# Swapping side chains on a nanobody against a Synergistales nucleotidyltransferase domain

The target was the polymerase beta nucleotidyltransferase domain-containing protein from Synergistales.

Target sequence: MLSDTSLTFIRSVAEEYGAARVWLFGSCLTGPEGEAKDIDLAVEGLSSKDYHAFWDRLLWADELGGKPVDVIRVEDNGFLVPIILDEGAEIYADREPQKIALHRV

Starting nanobody, numbered sequentially along the chain: QLQLVESGGGLVQAGGSMRLSCAASGSSDNDRFGWHRQAPGKQRELVAAIFEDYPYYDDSVKGRFTISRDNTKNTVYLQMNSLKVEDTAVYYCARKDVSSGNQVYWGQGTQVTVSS

Modelled complex:
Amino acid sequence: MLSDTSLTFIRSVAEEYGAARVWLFGSCLTGPEGEAKDIDLAVEGLSSKDYHAFWDRLLWADELGGKPVDVIRVEDNGFLVPIILDEGAEIYADREPQKIALHRV
Amino acid sequence: QLQLVESGGGLVQAGGSMRLSCAASGSSDNDRFGWHRQAPGKQRELVAAIFEDYPYYDDSVKGRFTISRDNTKNTVYLQMNSLKVEDTAVYYCARKDVSSGNQVYWGQGTQVTVSS
């Protein structure tokens, strides 16, 4: 699983770039906290230019410990969207995220 | 094999321009490149990055620096205009191969010194 520090950083970058929504998926959703080997994200609401800038901002960030970062642009990957929505966790929205509202559970 | 060789550094007066080059033998279209800098006593920081024709810039250099890539020469450039004394640093070219676990390859660095 990804650490709280890493999640906080990713959310701050998403806000900086004006993303609409961001999901976390793959192996970083499971296992011991902070032991994820890589970071798989999906982003909605960025132009192609801003999507690549967002990806590089995360990929080169020391805050993520040099882990591999893969970012999928939702608008370009329609066939993957059902899988991401089913198996992923929404970690950021420009409104409150549904899957991370832990206060309600 | 995979080598990054920076060139183009040196001494320049504030307000001047300089172009850095990074020869990136063995690179592919899927590689992401970054220019980083490290000033004395500071941590290395990302200055600019590029994938294909999509650049990213740190706010401190936006509007003054331009990153570009020439795939026919396997070379990445950093055009630095309106240089300031605070741009003085060793500049490093870096390459990440996203398809192979984000292995990072660093150049040796080139010194850029901006005098007032």
């Amino acid at each position: 699983m990804l650490s709280d520090t890493s999640l906080t950083f990713i959310r701050s970058v998403a806000e900086e770039y004006g993303a609409a929504r961001v999901w976390l998926f793959g192996s970083c959703l499971t296992g011991p906290e902070g032991e994820a080997k890589d970071i798989d994200l999906a982003v909605e609401g960025l132009s192609s230019k801003d999507y690549h800038a967002f990806w590089d901002r995360l990929l080169w960030a020391d805050e993520l410990g040099g882990k591999p970062v893969d970012v999928i642009r939702v608008e370009d990957n329609g066939f993957l969207v059902p899988i991401i929505l089913d198996e992923g966790a929404e970690i950021y929205a420009d409104r409150e995220p549904q899957k991370i509202a832990l206060h309600r559970v | 094999q995979l080598q990054l060789v920076e060139s183009g550094g040196g001494l320049v007066q504030a307000g001047g321009s300089m172009r850095l080059s990074c020869a990136a033998s063995g690179s592919s279209d899927n590689d992401r490149f970054g220019w980083h800098r490290q000033a004395p006593g500071k941590q290395r920081e990302l200055v600019a990055a590029i994938f294909e024709d999509y650049p990213y810039y740190d706010d401190s250099v936006k509007g003054r620096f331009t990153i570009s890539r020439d795939n026919t020469k396997n070379t990445v450039y950093l055009q630095m205009n309106s240089l300031k004394v605070e741009d003085t640093a060793v500049y490093y070219c870096a390459r990440k191969d996203v398809s192979s676990g984000n292995q990072v390859y660093w150049g040796q660095g080139t010194q850029v010194t901006v005098s007032s």

Nothing was measured in a lab; all structures and effects on binding are a model's predictions.

## R32W, F51Y and Y56R

The first variant combined R32W, F51Y and Y56R, and its predicted affinity was lower than that of the starting design. The binder's Arg32 had formed a salt bridge with target Asp56 and a hydrogen bond with target His52. Tryptophan cannot supply that charge, but the variant's placement was too uncertain to blame any one swap.

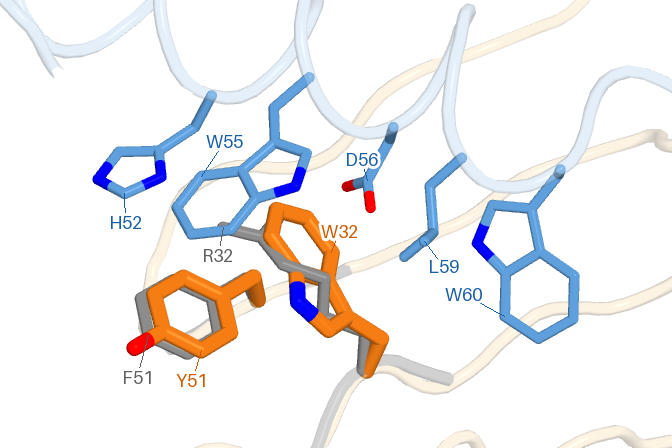
R32W and F51Y overlaid on the earlier pose, with old side chains gray, new ones orange, and target residues including His52, Trp55 and Asp56 blue. Throughout, dashed lines are the polar contacts of just the one model drawn; the text counts only contacts that most of the models share.

## R32S

With R32S alone, the nanobody was expected to be a weaker binder. Serine lacks both the charge that paired with target Asp56 and the length that let arginine lie against Trp55 and Leu59. Those losses are a plausible cause in this background, though no reliable pose emerged. The starting design remained the incumbent, the best so far.

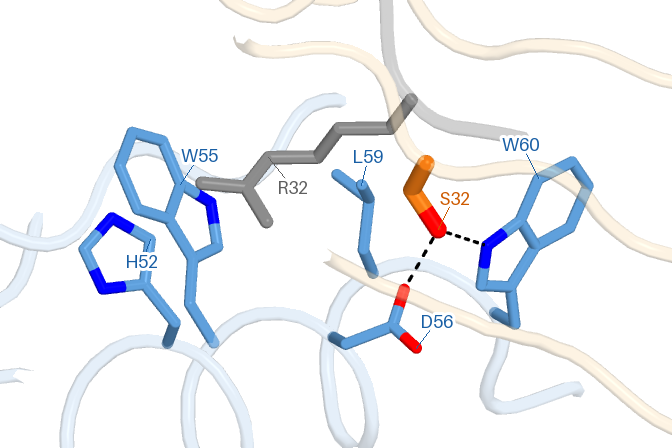
R32S beside target His52, Trp55, Asp56, Leu59 and Trp60.

## Y56I, K96R and S99G

Together, Y56I, K96R and S99G gave higher predicted affinity and a new incumbent. The binder's Tyr56 had rested against target Tyr17, Ala53 and Arg57; the more compact isoleucine traded Tyr17 for Asp56. Arg96 kept lysine's packing against target Leu59 and Trp60, while its hydrogen bond moved from the backbone of Leu59 to that of Gly66. Arginine's broad, donor-rich tip suits exposed backbone carbonyls.

Position 99 made no lasting contact either way. Nearby, the binder's Val98 gained packing against target Trp55, while Arg32 and Tyr54 each lost some. The gain could not be assigned to a single swap.

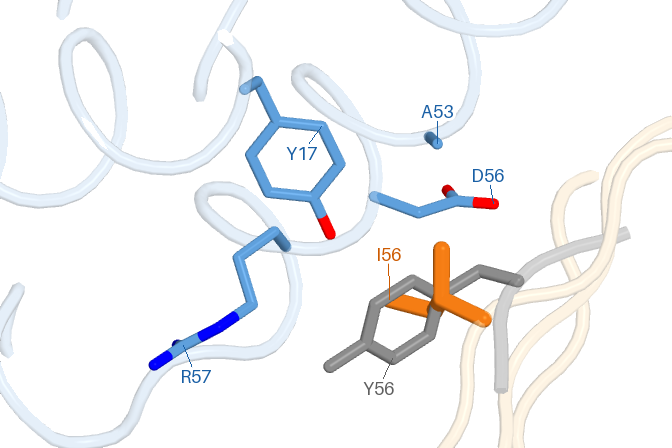
Y56I with target Tyr17, Ala53, Asp56 and Arg57.

## A49Y, F51H, I56N and A94D

Predicted affinity was far lower after A49Y, F51H, I56N and A94D. Both of the binder's alanines had sat against target Trp60, so a bulky tyrosine and a charged aspartate may have been hard to accommodate. The other swaps made two packing side chains more polar. The model could not place this variant reliably.

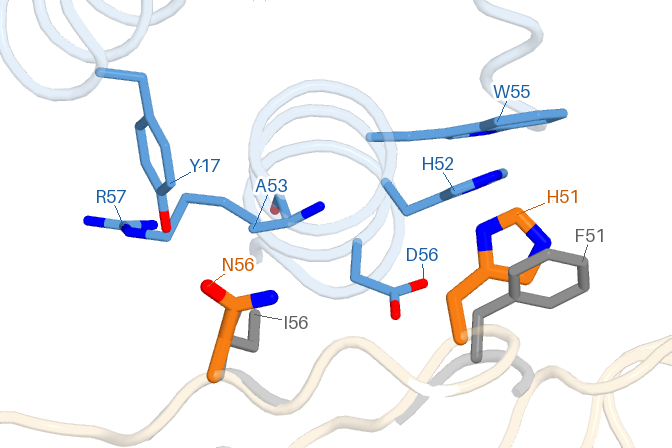
I56N and F51H overlaid on the earlier pose, near target His52, Ala53, Asp56 and Arg57.

## R32S, F51L, N102G and V104K

The variant carrying R32S, F51L, N102G and V104K was expected to be a stronger binder, and it became the incumbent. Ser32 gave up arginine's salt bridge but hydrogen-bonded to target Asp56 and Trp60 and nestled against the latter. Where Phe51 had met only target His52, Leu51 also reached Trp55 and Asp56, and its backbone hydrogen-bonded to Asp56. The binder's Glu52 and Tyr54 gained hydrogen bonds to target His52 and Ser48, respectively.

Gly102 merely grazed target Pro68, against which asparagine had packed, and Lys104 stayed peripheral. Since R32S had lost on its own, serine's value apparently depended on its companions, perhaps the leucine that shared its contact with target Asp56.

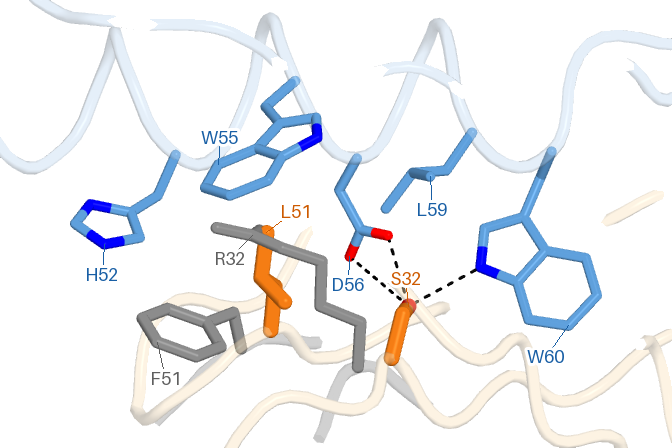
R32S and F51L with target His52, Trp55, Asp56 and Trp60.

## S32K, G34L, R96L and G102L

S32K, G34L, R96L and G102L left predicted affinity far lower. They removed the binder's Ser32 along with Arg96, which by now hydrogen-bonded to the target backbone at Leu59, Gly66 and Lys67. A leucine side chain cannot make such bonds, and Leu34 may have crowded target Trp60. No dependable pose was available to check either idea.

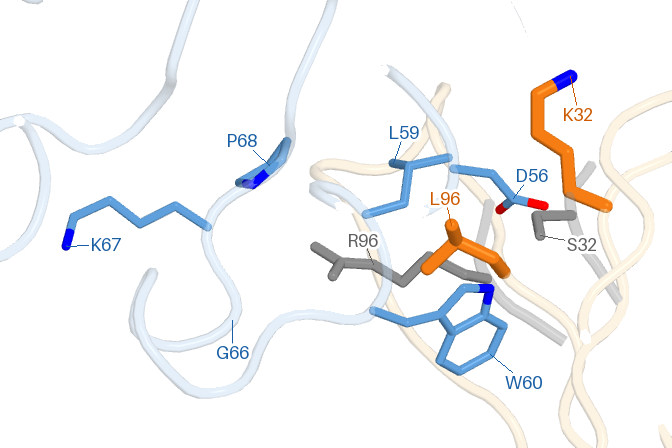
S32K and R96L overlaid on the earlier pose, near target Asp56, Leu59, Trp60, Gly66 and Lys67.

## G101S

G101S left predicted affinity about the same. Glycine and serine both only brushed target Pro68, so the added hydroxyl seemed to have little to do. The incumbent stayed.

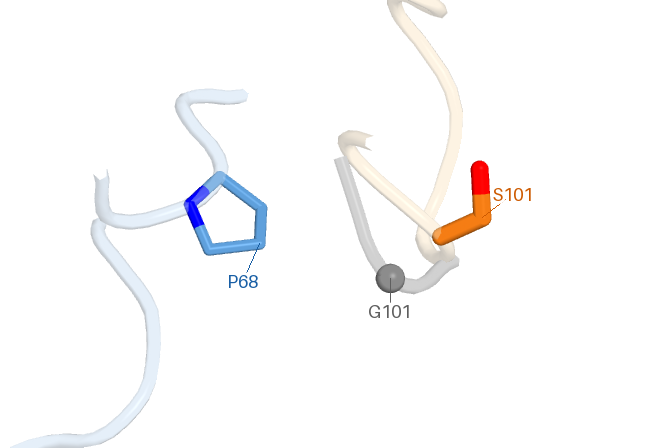
G101S beside target Pro68.

## G102Y

A weaker binder was expected from G102Y. Aromatic rings often stack well on proline, but this tyrosine, like the glycine before it, hardly met target Pro68. The binder's Lys104 even gained packing against target Trp60, so the contacts did not explain the loss.

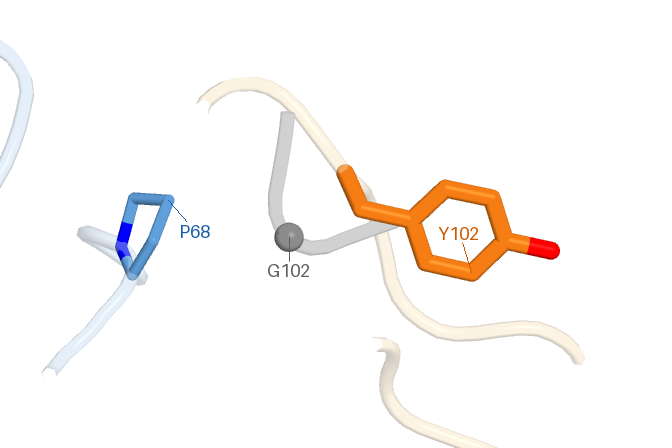
G102Y beside target Pro68.

## D53E, V98I and G101S

Predicted affinity was higher with D53E, V98I and G101S, and all three were carried forward. Ile98 lay against target Trp55 and Leu59, as valine had, and its extra carbon may have filled that hydrophobic patch better. Binder position 53 still had no stable contact, and G101S had been neutral alone. That made V98I a plausible contributor, though no variant isolated it.

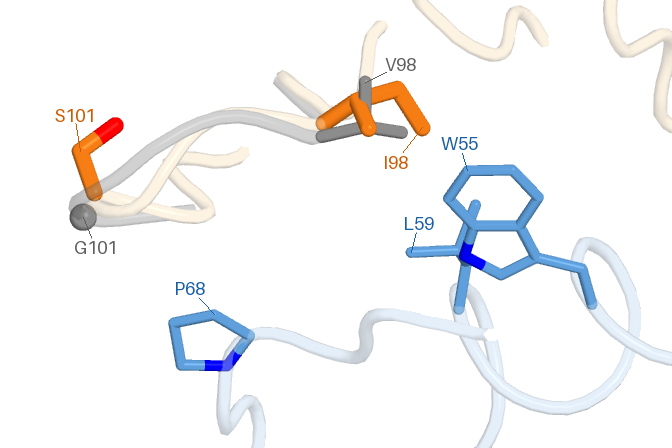
V98I and G101S with target Trp55, Leu59 and Pro68.

## I98W

The single swap I98W lowered predicted affinity. Tryptophan kept the contact with target Trp55 but lost Leu59, suggesting that a branched aliphatic side chain spanned the pair better than a large, flat ring.

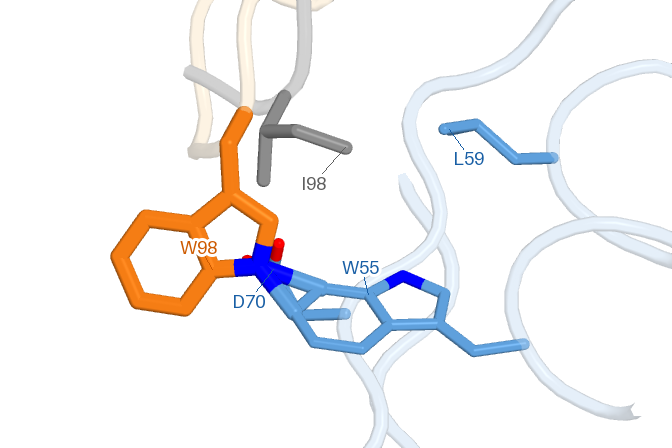
I98W with target Trp55, Leu59 and Asp70.

## D29I

With D29I, predicted affinity was essentially unchanged. Neither side chain held a contact with the target. The binder's Trp106 picked up packing against target Trp60 without evident benefit, and the swap was not kept.

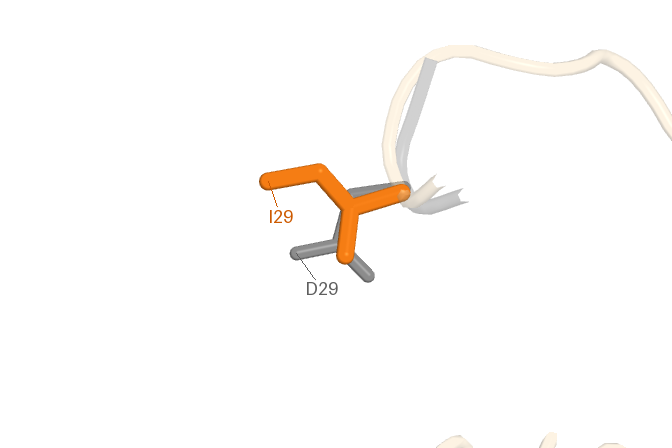
D29I, with no target residue near enough to draw.

## L51I, E52T and S100D

Combining L51I, E52T and S100D was expected to make a much weaker binder. Leu51 had fitted against target His52, Trp55 and Asp56, and isoleucine, which branches closer to the backbone, may have fitted poorly. Threonine may have been too short to keep Glu52's hydrogen bond to target His52, while Asp100 put a negative charge at a position near target Asp38. With the pose unresolved, these remained guesses.

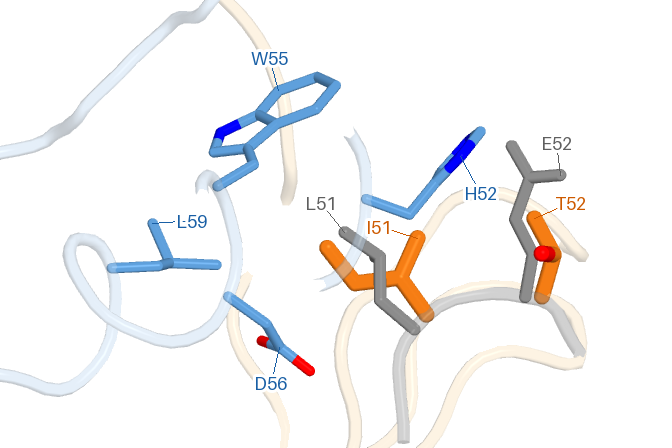
L51I and E52T with target His52, Trp55, Asp56 and Leu59.

## S32K, R96S and K104I

For S32K, R96S and K104I, predicted affinity was far below the incumbent's. Again a long lysine replaced the small serine beside target Trp60, and Ser96 was probably too short to reach the backbone that arginine had held. The new contacts could not be modelled with confidence.

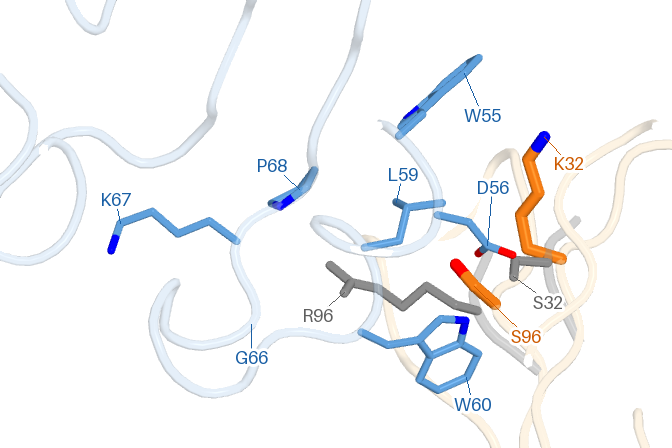
S32K and R96S overlaid on the earlier pose, near target Asp56, Leu59, Trp60, Gly66 and Lys67.

## D31A

D31A raised predicted affinity, and this variant took over as the incumbent. Neither aspartate nor alanine touched the target consistently, so the contacts offered no explanation. Removing the charge may have eased longer-range repulsion from target Asp56, or altered the binder loop carrying Ser32.

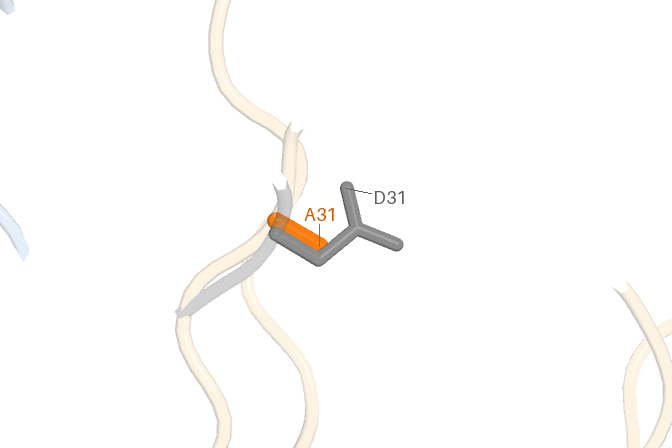
D31A, with no target residue close enough to show.

## E52H, Y54T and R96I

A much weaker binder was expected when E52H, Y54T and R96I came together. The binder's Tyr54 had hydrogen-bonded to target Ser48 and leaned on Lys49 and His52, a span threonine was unlikely to cover. Isoleucine offered no substitute for Arg96's hydrogen bonds, and Glu52 had also been touching target His52. The variant had no trustworthy pose to show which change mattered.

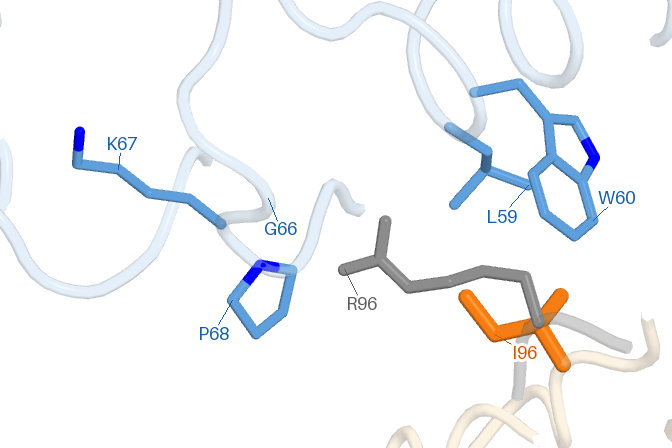
R96I overlaid on the earlier pose, near target Leu59, Trp60, Gly66, Lys67 and Pro68.

## N30D, L51Y, E53G and I56R

N30D, L51Y, E53G and I56R gave far lower predicted affinity. Tyr51 kept leucine's packing partners but lost the backbone hydrogen bond to target Asp56. The binder's new Arg56 gained a salt bridge and a hydrogen bond with that aspartate, yet sat close to the like charge of target Arg57. Repulsion and the lost bond may have outweighed the gains. Binder positions 30 and 53 stayed out of steady contact.

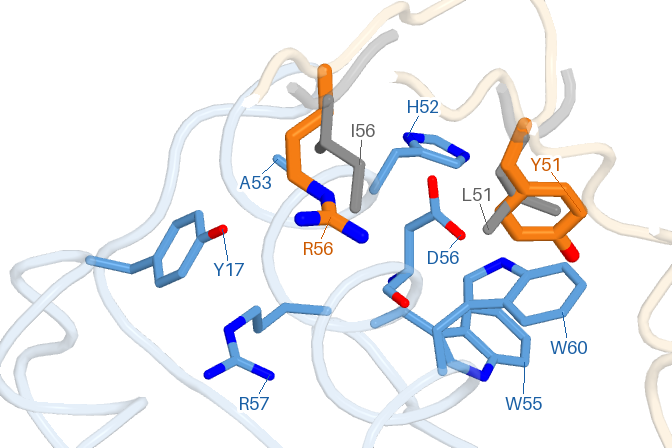
I56R and L51Y with target His52, Ala53, Trp55, Asp56 and Arg57.

## L51Y, E52Q and R95F

With L51Y, E52Q and R95F, the nanobody was expected to be a far weaker binder. Tyr51 again lacked the backbone hydrogen bond to target Asp56. Gln52 gained a bond to target His52, but Tyr54 lost its bond to target Ser48 and Arg96 its packing against target Leu59. Position 95 only skimmed target Trp60 before and after. Such scattered losses suggested that the nanobody had shifted a little.

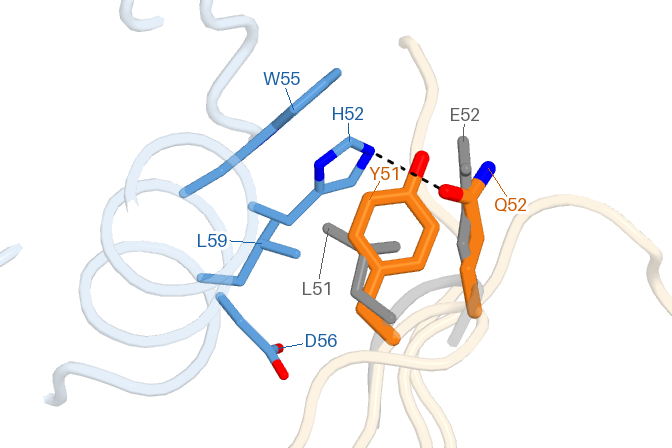
L51Y and E52Q with target His52, Trp55, Asp56 and Leu59.

## The final design

The best design overall was the incumbent established by D31A. It also carried R32S, F51L, D53E, Y56I, K96R, V98I, S99G, G101S, N102G and V104K. Its predicted affinity was far higher than the starting nanobody's, and its interface was modelled with confidence.

Final sequence: QLQLVESGGGLVQAGGSMRLSCAASGSSDNASFGWHRQAPGKQRELVAAILEEYPIYDDSVKGRFTISRDNTKNTVYLQMNSLKVEDTAVYYCARRDIGSSGQKYWGQGTQVTVSS

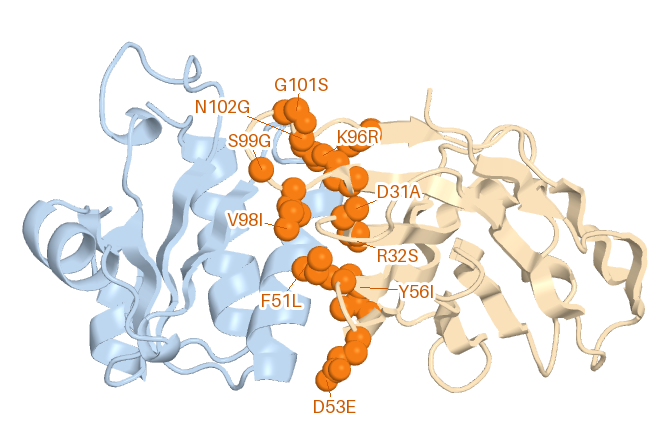
The whole final complex, with the target pale blue, the binder pale orange and side chains that differ from the start as orange spheres.

## What this target wants from a binder

The predictions favored covering the target's helical face from Ser48 to Trp60 and reaching the loop beyond it. At the center, the binder's Leu51 packed against target His52, Trp55 and Asp56, while small, polar Ser32 bonded to target Asp56 and Trp60, though serine was favored only alongside other swaps. At the ends, Tyr54 supplied a ring and a hydroxyl, and Arg96 a long donor for the target's backbone. Isoleucine suited binder positions 56 and 98, and the binder's His36, Leu46 and Ala94 surrounded target Trp60.

Single swaps argued against tryptophan at binder position 98 and tyrosine at 102. Combined swaps, where blame was less certain, argued against tyrosine at 51, lysine at 32, arginine at 56, uncharged replacements for Arg96, and bulk or charge in place of the alanines beside target Trp60. The predictions also favored alanine over aspartate at binder position 31, just outside the contact surface.